Biochemist: The target is a PIN domain-containing protein from an unclassified Roseateles, possibly just one domain of it. Its site is a leucine-rich helical surface bordered by loops.

The target sequence is: MSTCIVVDSSIWIEHFRRSNPRLLELLKDHRVVTHELLIGELRCGTPPVPRSATLQLLASLLQIESVDVDEVLTVVEERKMYGSGCGLVDMAVLVATLRTPEARLWSKDKKMQRLATLLGIPLMEGEPAPRSVRIAELSAACPTA

The starting design, a 71-residue minibinder, is: KKKKKRKLKRRSAAEVLELMRDAAQEFREYYGDGSDEIDEALEKFSKNVRKNPEEAAQEFLAFMLYLMQQR

Backbone model:
């Protein structure tokens, strides 16, 4: 019943440079999902050695289904996502996440976070917490109207 | 504008086990040791692969990432 977290390449790259215990916890809780284009981005970079083993294990994670590029670009126009500084891979991941029920996005890229919010995609940082924490989070993120 | 339901891409237990074994062997070849920790982890997580291959894959990945941080 737990929600799936789409972990973008910025999180993976940061973890490879400096361990992120939150990512390891999510993996142990079986909440991490990926996308074929995120795996592709990591293949184009320098993942930790041994390279082939690292990439194979990453590719073994559950993947959200890709959305055709034409559909991605249609959403970009309709939702006015252009001009954000995000590239096509980022847009494809966002749209695929939008199409995946109960998925949250985890990214350190402020531009990705901004677009996720525009689309109504919940962020990992906004995940519900104990009652007192949730109240504080809502007050900070959503001013009284 | 109906969209098809999205499915997570799933791998069989056999596929996951093969990936785990290949990764463990490559890890040992790269670091040049026959670390008992890698063999123990492979045995441990292989026992659960048949029940839930997706969970086994994530747990094994978490372990291997942890080991890489120790080296």
């Amino acid at each position: 019943m737990s929600t799936c977290i789409v972990v973008d390449s910025s999180i993976w790259i940061e973890h490879f440079r400096r361990s992120n215990p939150r990512l390891l916890e999510l993996l142990k809780d079986h909440r991490v999902v990926t996308h074929e284009l995120l795996i592709g981005e990591l293949r184009c970079g320098t993942p930790p050695v041994p390279r082939s083993a690292t990439l194979q294990l990453l590719a073994s994670l559950l993947q959200i289904e890709s959305v055709d590029v034409d559909e991605v670009l249609t959403v970009v126009e309709e939702r006015k996502m252009y001009g954000s500084g995000c590239g096509l891979v980022d847009m494809a991941v966002l749209v695929a996440t939008l199409r995946t029920p109960e998925a949250r996005l985890w990214s350190k890229d402020k531009k990705m976070q901004r677009l996720a919010t525009l689309l109504g995609i919940p962020l990992m940082e906004g995940e519900p917490a104990p009652r007192s924490v949730r109240i504080a989070e809502l007050s900070a993120a959503c001013p009284t109207a | 504008k109906k969209k098809k339901k999205r499915k997570l891409k799933r791998r069989s237990a056999a596929e996951v086990l093969e990936l785990m074994r290949d990764a463990a062997q490559e890890f040992r070849e790269y670091y040049g040791d026959g670390s008992d920790e890698i063999d123990e982890a492979l045995e441990k997580f292989s026992k659960n692969v048949r029940k839930n291959p997706e969970e086994a894959a994530q747990e094994f990945l978490a372990f291997m990432l942890y080991l890489m941080q120790q080296r």

Structural biologist: Every structure and binding change here is a computational prediction, not an observation.

Biochemist: Lys3 and Lys9 sit in the binder's opening loop. Lys3 has no steady contact, while Lys9 forms a backbone hydrogen bond with target Gln63. Does Lys3Met+Lys9Arg compromise binding?

Structural biologist: No, predicted binding roughly matches the start, which we keep. Met3 finds no partner, and Arg9 only grazes target Leu62 and Gln63.

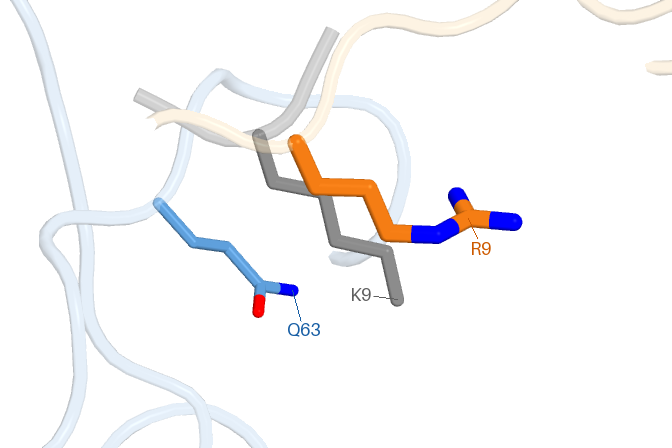
Lys9Arg near target Gln63, with old side chains gray, new ones orange and target residues blue in all close-ups. Only one of the repeated predictions is pictured each time, with dashes for its possible hydrogen bonds; the text goes by what most predictions agree on, which may be fewer bonds.

Biochemist: Leu19, in the first helix, rests against target Gln56 and Ser60; Glu55, in the third, against target His30. Does Leu19Tyr+Glu55Lys make the association less stable?

Structural biologist: Yes, predicted stability falls. Tyr19 keeps only Ser60, while Lys55 still meets His30. Either the bulkier ring or the reversed charge could be responsible.

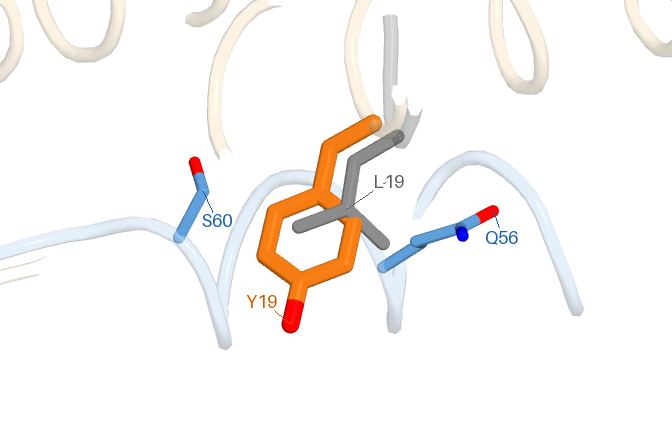
Leu19Tyr beside target Gln56 and Ser60.

Biochemist: Is Glu55Arg alone, at that His30 contact, an improvement?

Structural biologist: No, it's a predicted step backward. Arg55 hydrogen-bonds to His30, but binder Leu61 and Leu65 lose target Trp12 and Leu24, respectively. Together with the lysine mutant, this suggests positive charge is unwelcome here.

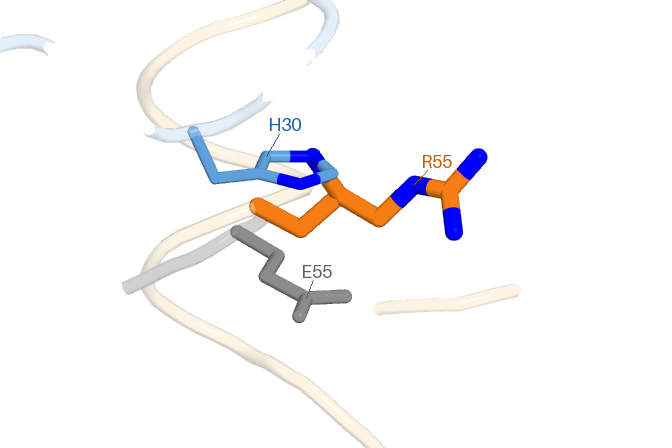
Glu55Arg beside target His30.

Biochemist: In the third helix, Ala57 brushes target Ser60, and Met68 brushes target Pro48, Val49 and Thr54. Does Ala57Gln+Met68Gln compromise binding?

Structural biologist: No, it's a predicted improvement and becomes the best design so far. Gln57 hydrogen-bonds to Ser60. Gln68 lies against Pro48 and hydrogen-bonds to Thr54 and the Val49 backbone. The amides probably satisfy polar groups that nonpolar side chains cannot, though their contributions aren't separated.

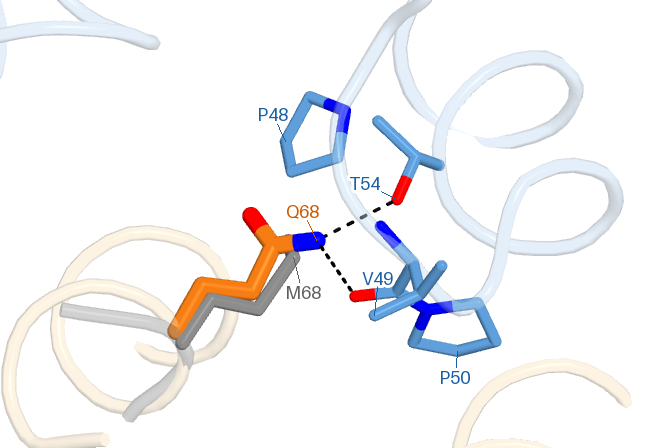
Met68Gln among target Pro48, Val49, Pro50 and Thr54.

Biochemist: First-helix Glu26 touches target Pro50, Ser52 and Ala53, hydrogen-bonding to the latter two's backbone. Does Glu26Gln destabilize the association?

Structural biologist: No, computed stability is about the same, so Glu26 stays. Glutamine keeps the packing and the Ala53 bond, suggesting the charge is dispensable.

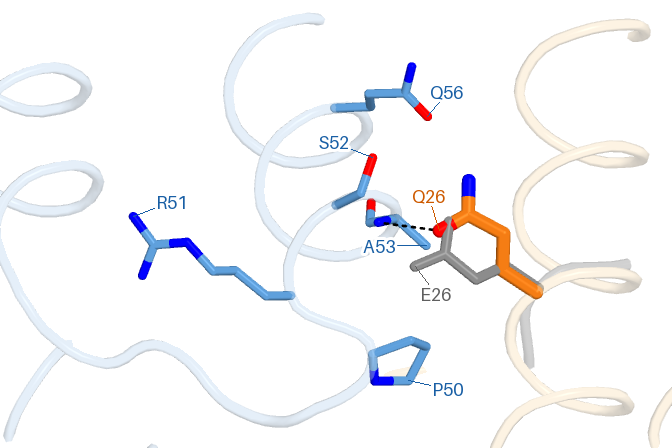
Glu26Gln near target Pro50, Ser52 and Ala53.

Biochemist: Loop residues Lys5 and Arg6 have no steady target contacts. Is Lys5Gln+Arg6Glu an improvement on the best design so far?

Structural biologist: No, it's predicted to be on par, and isn't retained. Gln5 just brushes target Glu65 and Glu6 stays free, so these charges seem to matter little.

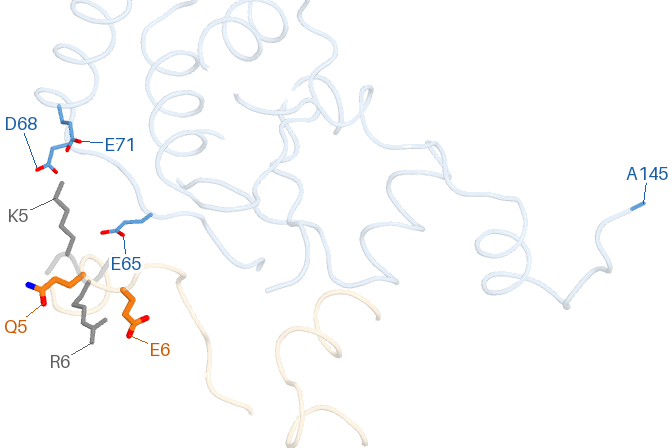
Lys5Gln+Arg6Glu with target Glu65, Asp68 and Glu71.

Biochemist: Lys5Arg+Ala23Leu changes that free lysine and a first-helix alanine resting on target Leu57. Does it compromise binding?

Structural biologist: Yes, severely, by prediction. Arg5 stays free. Leu23 reaches target Ala53, Gln56 and Leu57, but the binder shifts and its Glu26 loses target Pro50 and Ser52. Leucine may be too big for this gap.

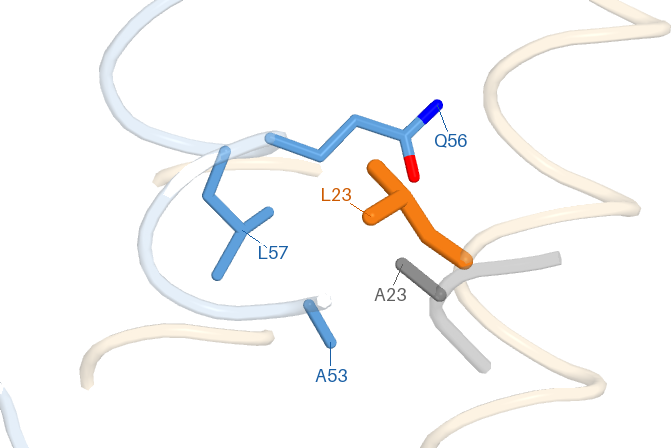
Ala23Leu against target Ala53, Gln56 and Leu57.

Biochemist: Gln57 bonds to target Ser60, and Gln68 to target Val49 and Thr54. Does Gln57Ala+Gln68Tyr make the association less stable?

Structural biologist: Yes, it's modelled as less stable. Ala57 hardly reaches Ser60, Tyr68 lies against target Pro48 and Val49, and the binder shifts. Packing apparently doesn't compensate for the lost hydrogen bonds.

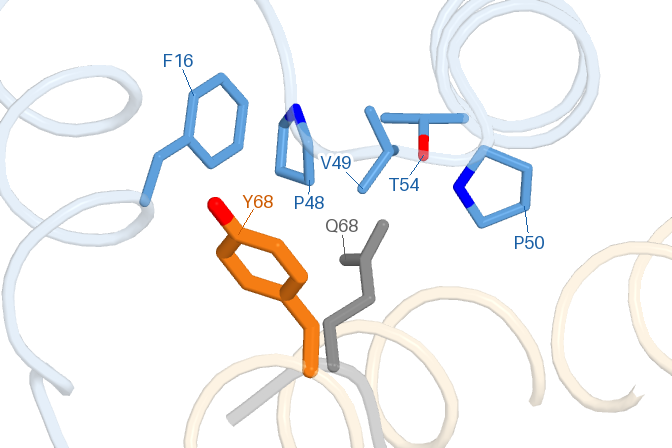
Gln68Tyr near target Pro48, Val49 and Thr54.

Biochemist: In the third helix, Glu59 hydrogen-bonds to target His30, and Tyr66 has no steady partner. Is Glu59Asp+Tyr66Glu an improvement?

Structural biologist: Yes, a predicted improvement, and we carry both forward. Asp59 keeps the His30 bond, while Glu66 touches target Leu24 and forms a salt bridge with target Lys28. That charge pairing is a plausible cause, but neither replacement appears alone.

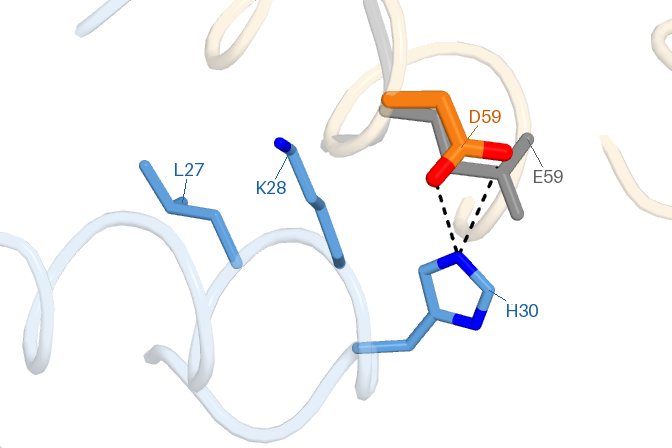
Glu59Asp near target Leu27, Lys28 and His30.

Biochemist: Third-helix Phe60 sits against target Leu57, and Glu66 now pairs with Lys28. Does Phe60Leu+Glu66Gly compromise binding?

Structural biologist: Yes, predicted binding weakens. Neither new residue holds a target contact. Losing the ring's packing or the salt bridge could explain it, and glycine also tends to destabilize helices.

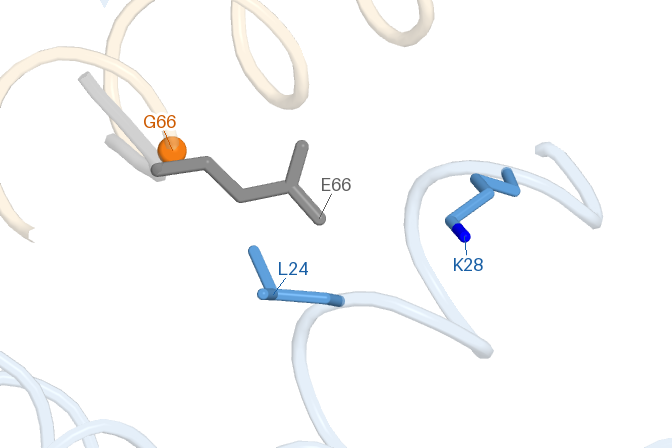
Glu66Gly beside target Leu24 and Lys28.

Biochemist: Glu26 meets target Ser52 and Ala53, and the binder's third-helix Leu61 nestles among target Leu27, Leu57, Leu58 and Leu61. Does Glu26Pro+Leu61Ser destabilize the association?

Structural biologist: Yes, computed stability drops sharply. Pro26 touches Ala53 without the hydrogen bond, and Ser61 keeps only target Leu61. Serine probably leaves the hydrophobic cluster unfilled, while proline may distort the first helix.

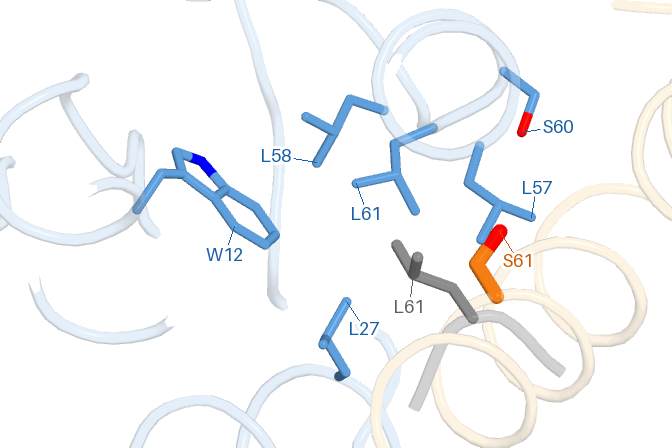
Leu61Ser amid target Leu27, Leu57, Leu58 and Leu61.

Biochemist: Loop residue Leu8 touches target Val33, Leu62 and Ile64; first-helix Phe27 touches target Pro50 and Ala53. Is Leu8Asn+Phe27Trp an improvement?

Structural biologist: No, it's predicted to be level, so we keep neither. Asn8 retains only Ile64 and Trp27 only Pro50, while binder Met64 gains target Thr54. These contacts don't clearly explain the tolerance.

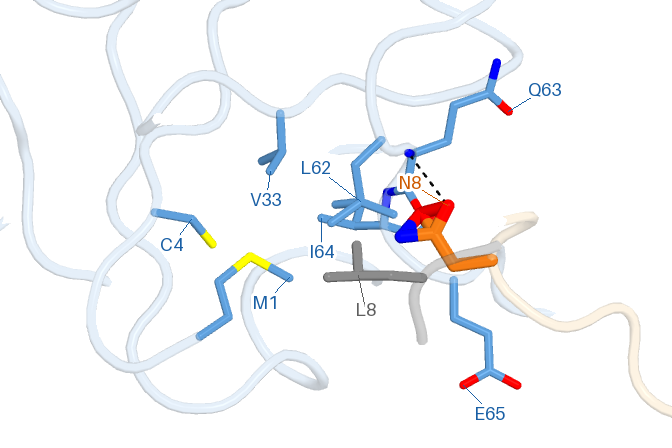
Leu8Asn near target Val33, Leu62 and Ile64.

Biochemist: Val16, in the first helix, has no steady target contact. Does Val16Met compromise binding?

Structural biologist: No, predicted binding improves, making this the best design so far. Met16 merely grazes target Ser60, but binder Arg10 gains target Leu62 and binder Gln57 gains target Leu61. The benefit may be indirect; methionine's own contact doesn't explain it.

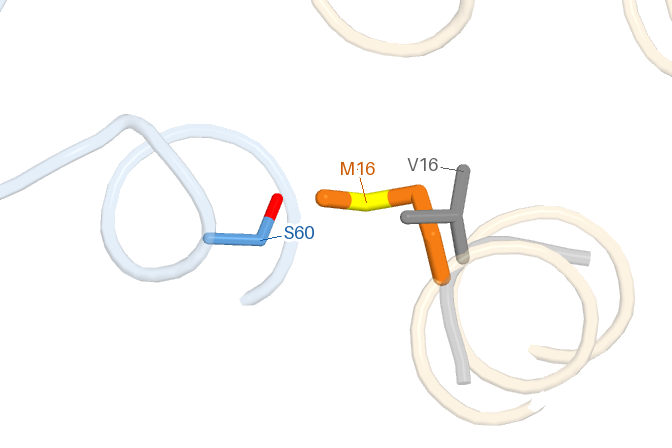
Val16Met near target Ser60.

Biochemist: First-helix Tyr30 lies against target Val49 and Pro50, and third-helix Leu65 against target His15 and Leu24. Does Tyr30Phe+Leu65Asp make the association less stable?

Structural biologist: Yes, modelled stability declines. Phe30 preserves the ring's contacts, while Asp65 hydrogen-bonds to His15 but loses Leu24. A charge in hydrophobic surroundings seems the likelier cost.

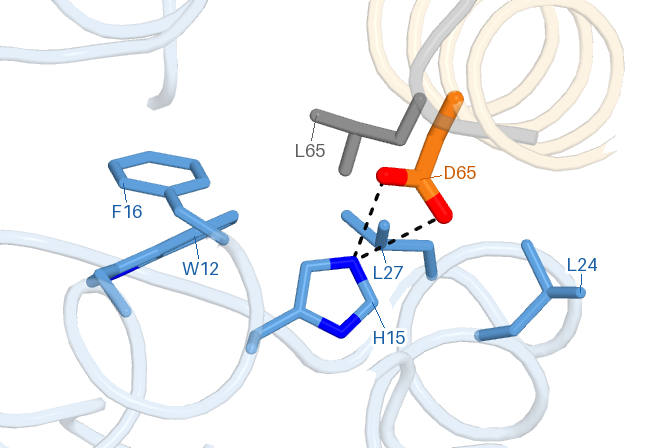
Leu65Asp among target Trp12, His15 and Leu24.

Biochemist: Third-helix Glu54 touches target Leu62, and Gln68 still bonds to target Val49 and Thr54. Is Glu54Leu+Gln68Met an improvement?

Structural biologist: No, it's a predicted setback. Leu54 keeps Leu62, but Met68 only rests on target Pro48, and several contacts from the binder's opening loop disappear. The missing amide may contribute.

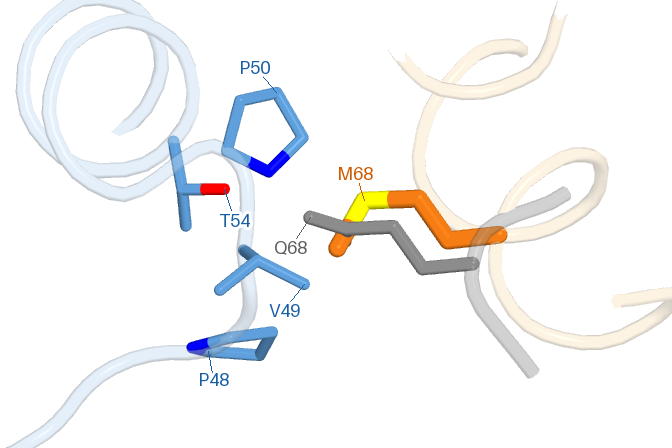
Gln68Met near target Pro48, Val49 and Thr54.

Biochemist: Tyr30Met+Gln68Tyr changes both that ring on target Val49 and Pro50 and the glutamine bonded to the same loop. Does it compromise binding?

Structural biologist: Yes, the predicted loss is large. Met30 keeps both partners, while Tyr68 touches only target Pro48. The lost hydrogen bonds probably hurt, and flexible methionine may cover the loop less well than a ring.

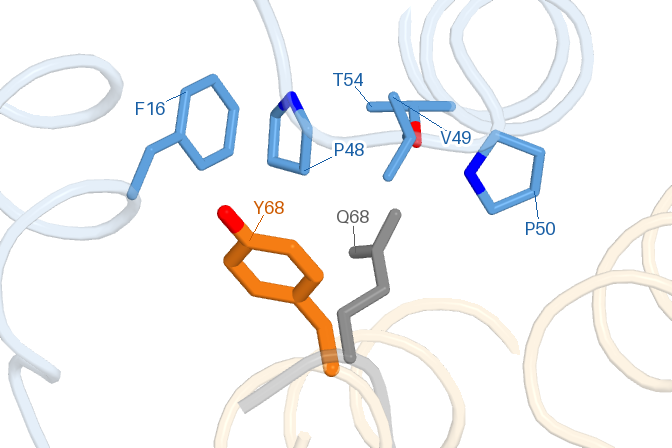
Gln68Tyr beside target Pro48, Val49, Pro50 and Thr54.

Biochemist: Does Gln68Asn alone, shortening the side chain that reaches target Pro48, Val49 and Thr54, destabilize the association?

Structural biologist: Yes, it's computed to be less stable. Asn68 keeps the Val49 backbone bond but loses Pro48 and Thr54. This single replacement suggests that glutamine's reach matters, beyond simply having an amide.

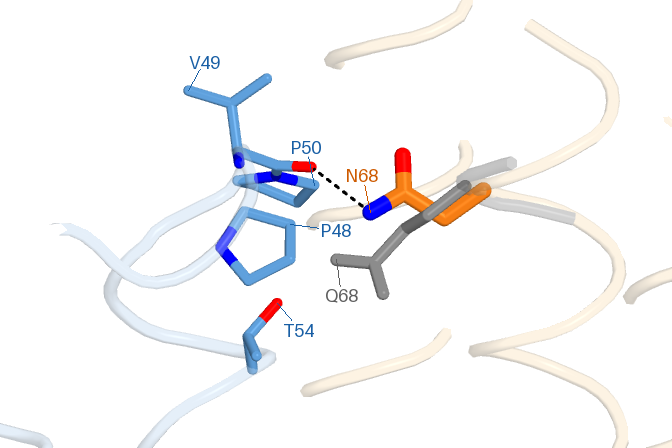
Gln68Asn near target Pro48, Val49 and Thr54.

Biochemist: Loop residue Arg10 touches target Leu62, and Glu26 meets target Ser52 and Ala53. Is Arg10Tyr+Glu26Gln an improvement?

Structural biologist: No, it's predicted to be on par, and isn't kept. Both preserve their contacts, and Gln26 adds a hydrogen bond to target Gln56. Neither charge seems essential.

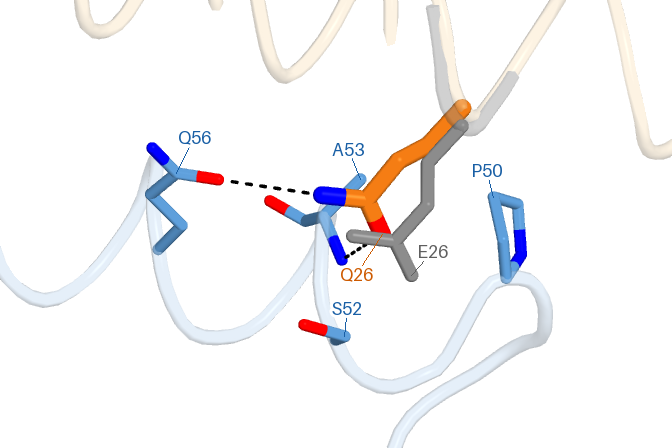
Glu26Gln near target Ser52, Ala53 and Gln56.

Biochemist: In the third helix, Phe60 rests on target Leu57, and Ala62 on target Leu27 and Lys28. Does Phe60Ser+Ala62Ile compromise binding?

Structural biologist: Yes, predicted binding is far weaker. Ser60 scarcely reaches Leu57. Ile62 keeps alanine's partners, but binder Asp59 loses its bond to target His30. The missing ring, crowding by isoleucine, or both could be responsible.

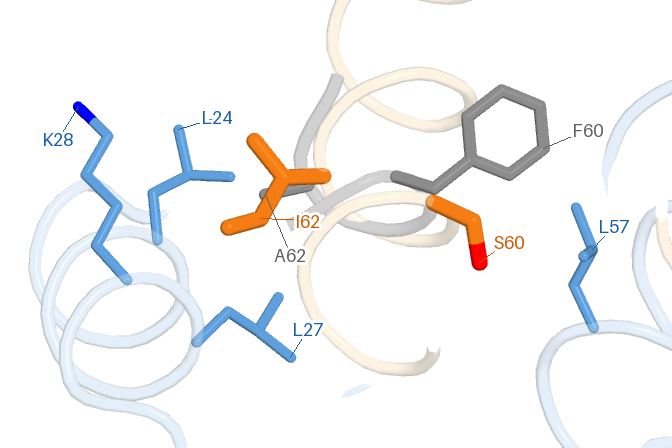
Phe60Ser+Ala62Ile near target Leu24, Leu27, Lys28 and Leu57.

Biochemist: Which design comes out best overall?

Structural biologist: The one carrying Val16Met+Ala57Gln+Glu59Asp+Tyr66Glu+Met68Gln. It is predicted to bind far better than the start, with a confidently modelled interface.

Its sequence is: KKKKKRKLKRRSAAEMLELMRDAAQEFREYYGDGSDEIDEALEKFSKNVRKNPEEAQQDFLAFMLELQQQR

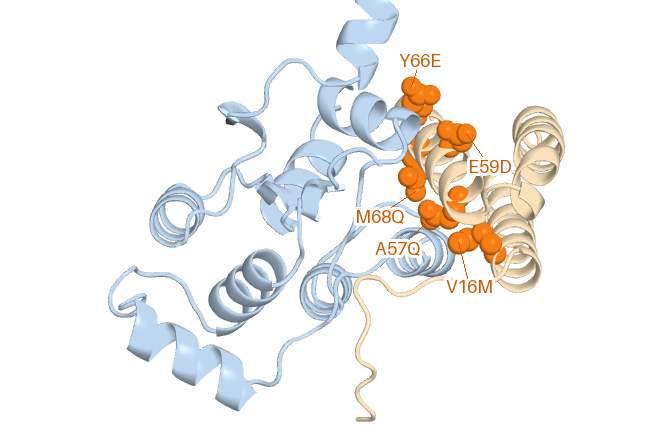
The final complex, with the target pale blue, the binder pale orange and side chains that differ from the start as orange spheres.

Biochemist: What does this target want from a binder?

Structural biologist: The predictions favor a hydrophobic center, with binder Phe60, Leu61 and Leu65 covering the target's leucines and small alanines at 23 and 62. Binder Phe27 and Tyr30 cover target Pro50, and Met16 seems to help indirectly.

Around that center, they favor polar side chains with the right reach: binder Gln68 for target Val49 and Thr54, Gln57 for target Ser60, and acidic residues at 55, 59 and 66 facing target His30 and Lys28. Binder Gln58, never varied, bonds to the backbone of target Arg31 and Val32. The opening loop appears tolerant.

They argue against positive charge at binder position 55 and against shortening Gln68. Less certainly, since these replacements come in pairs, they disfavor methionine or tyrosine at 68, bulk at 23 or 62, small or charged residues in the hydrophobic center, and proline or glycine within the contacting helices.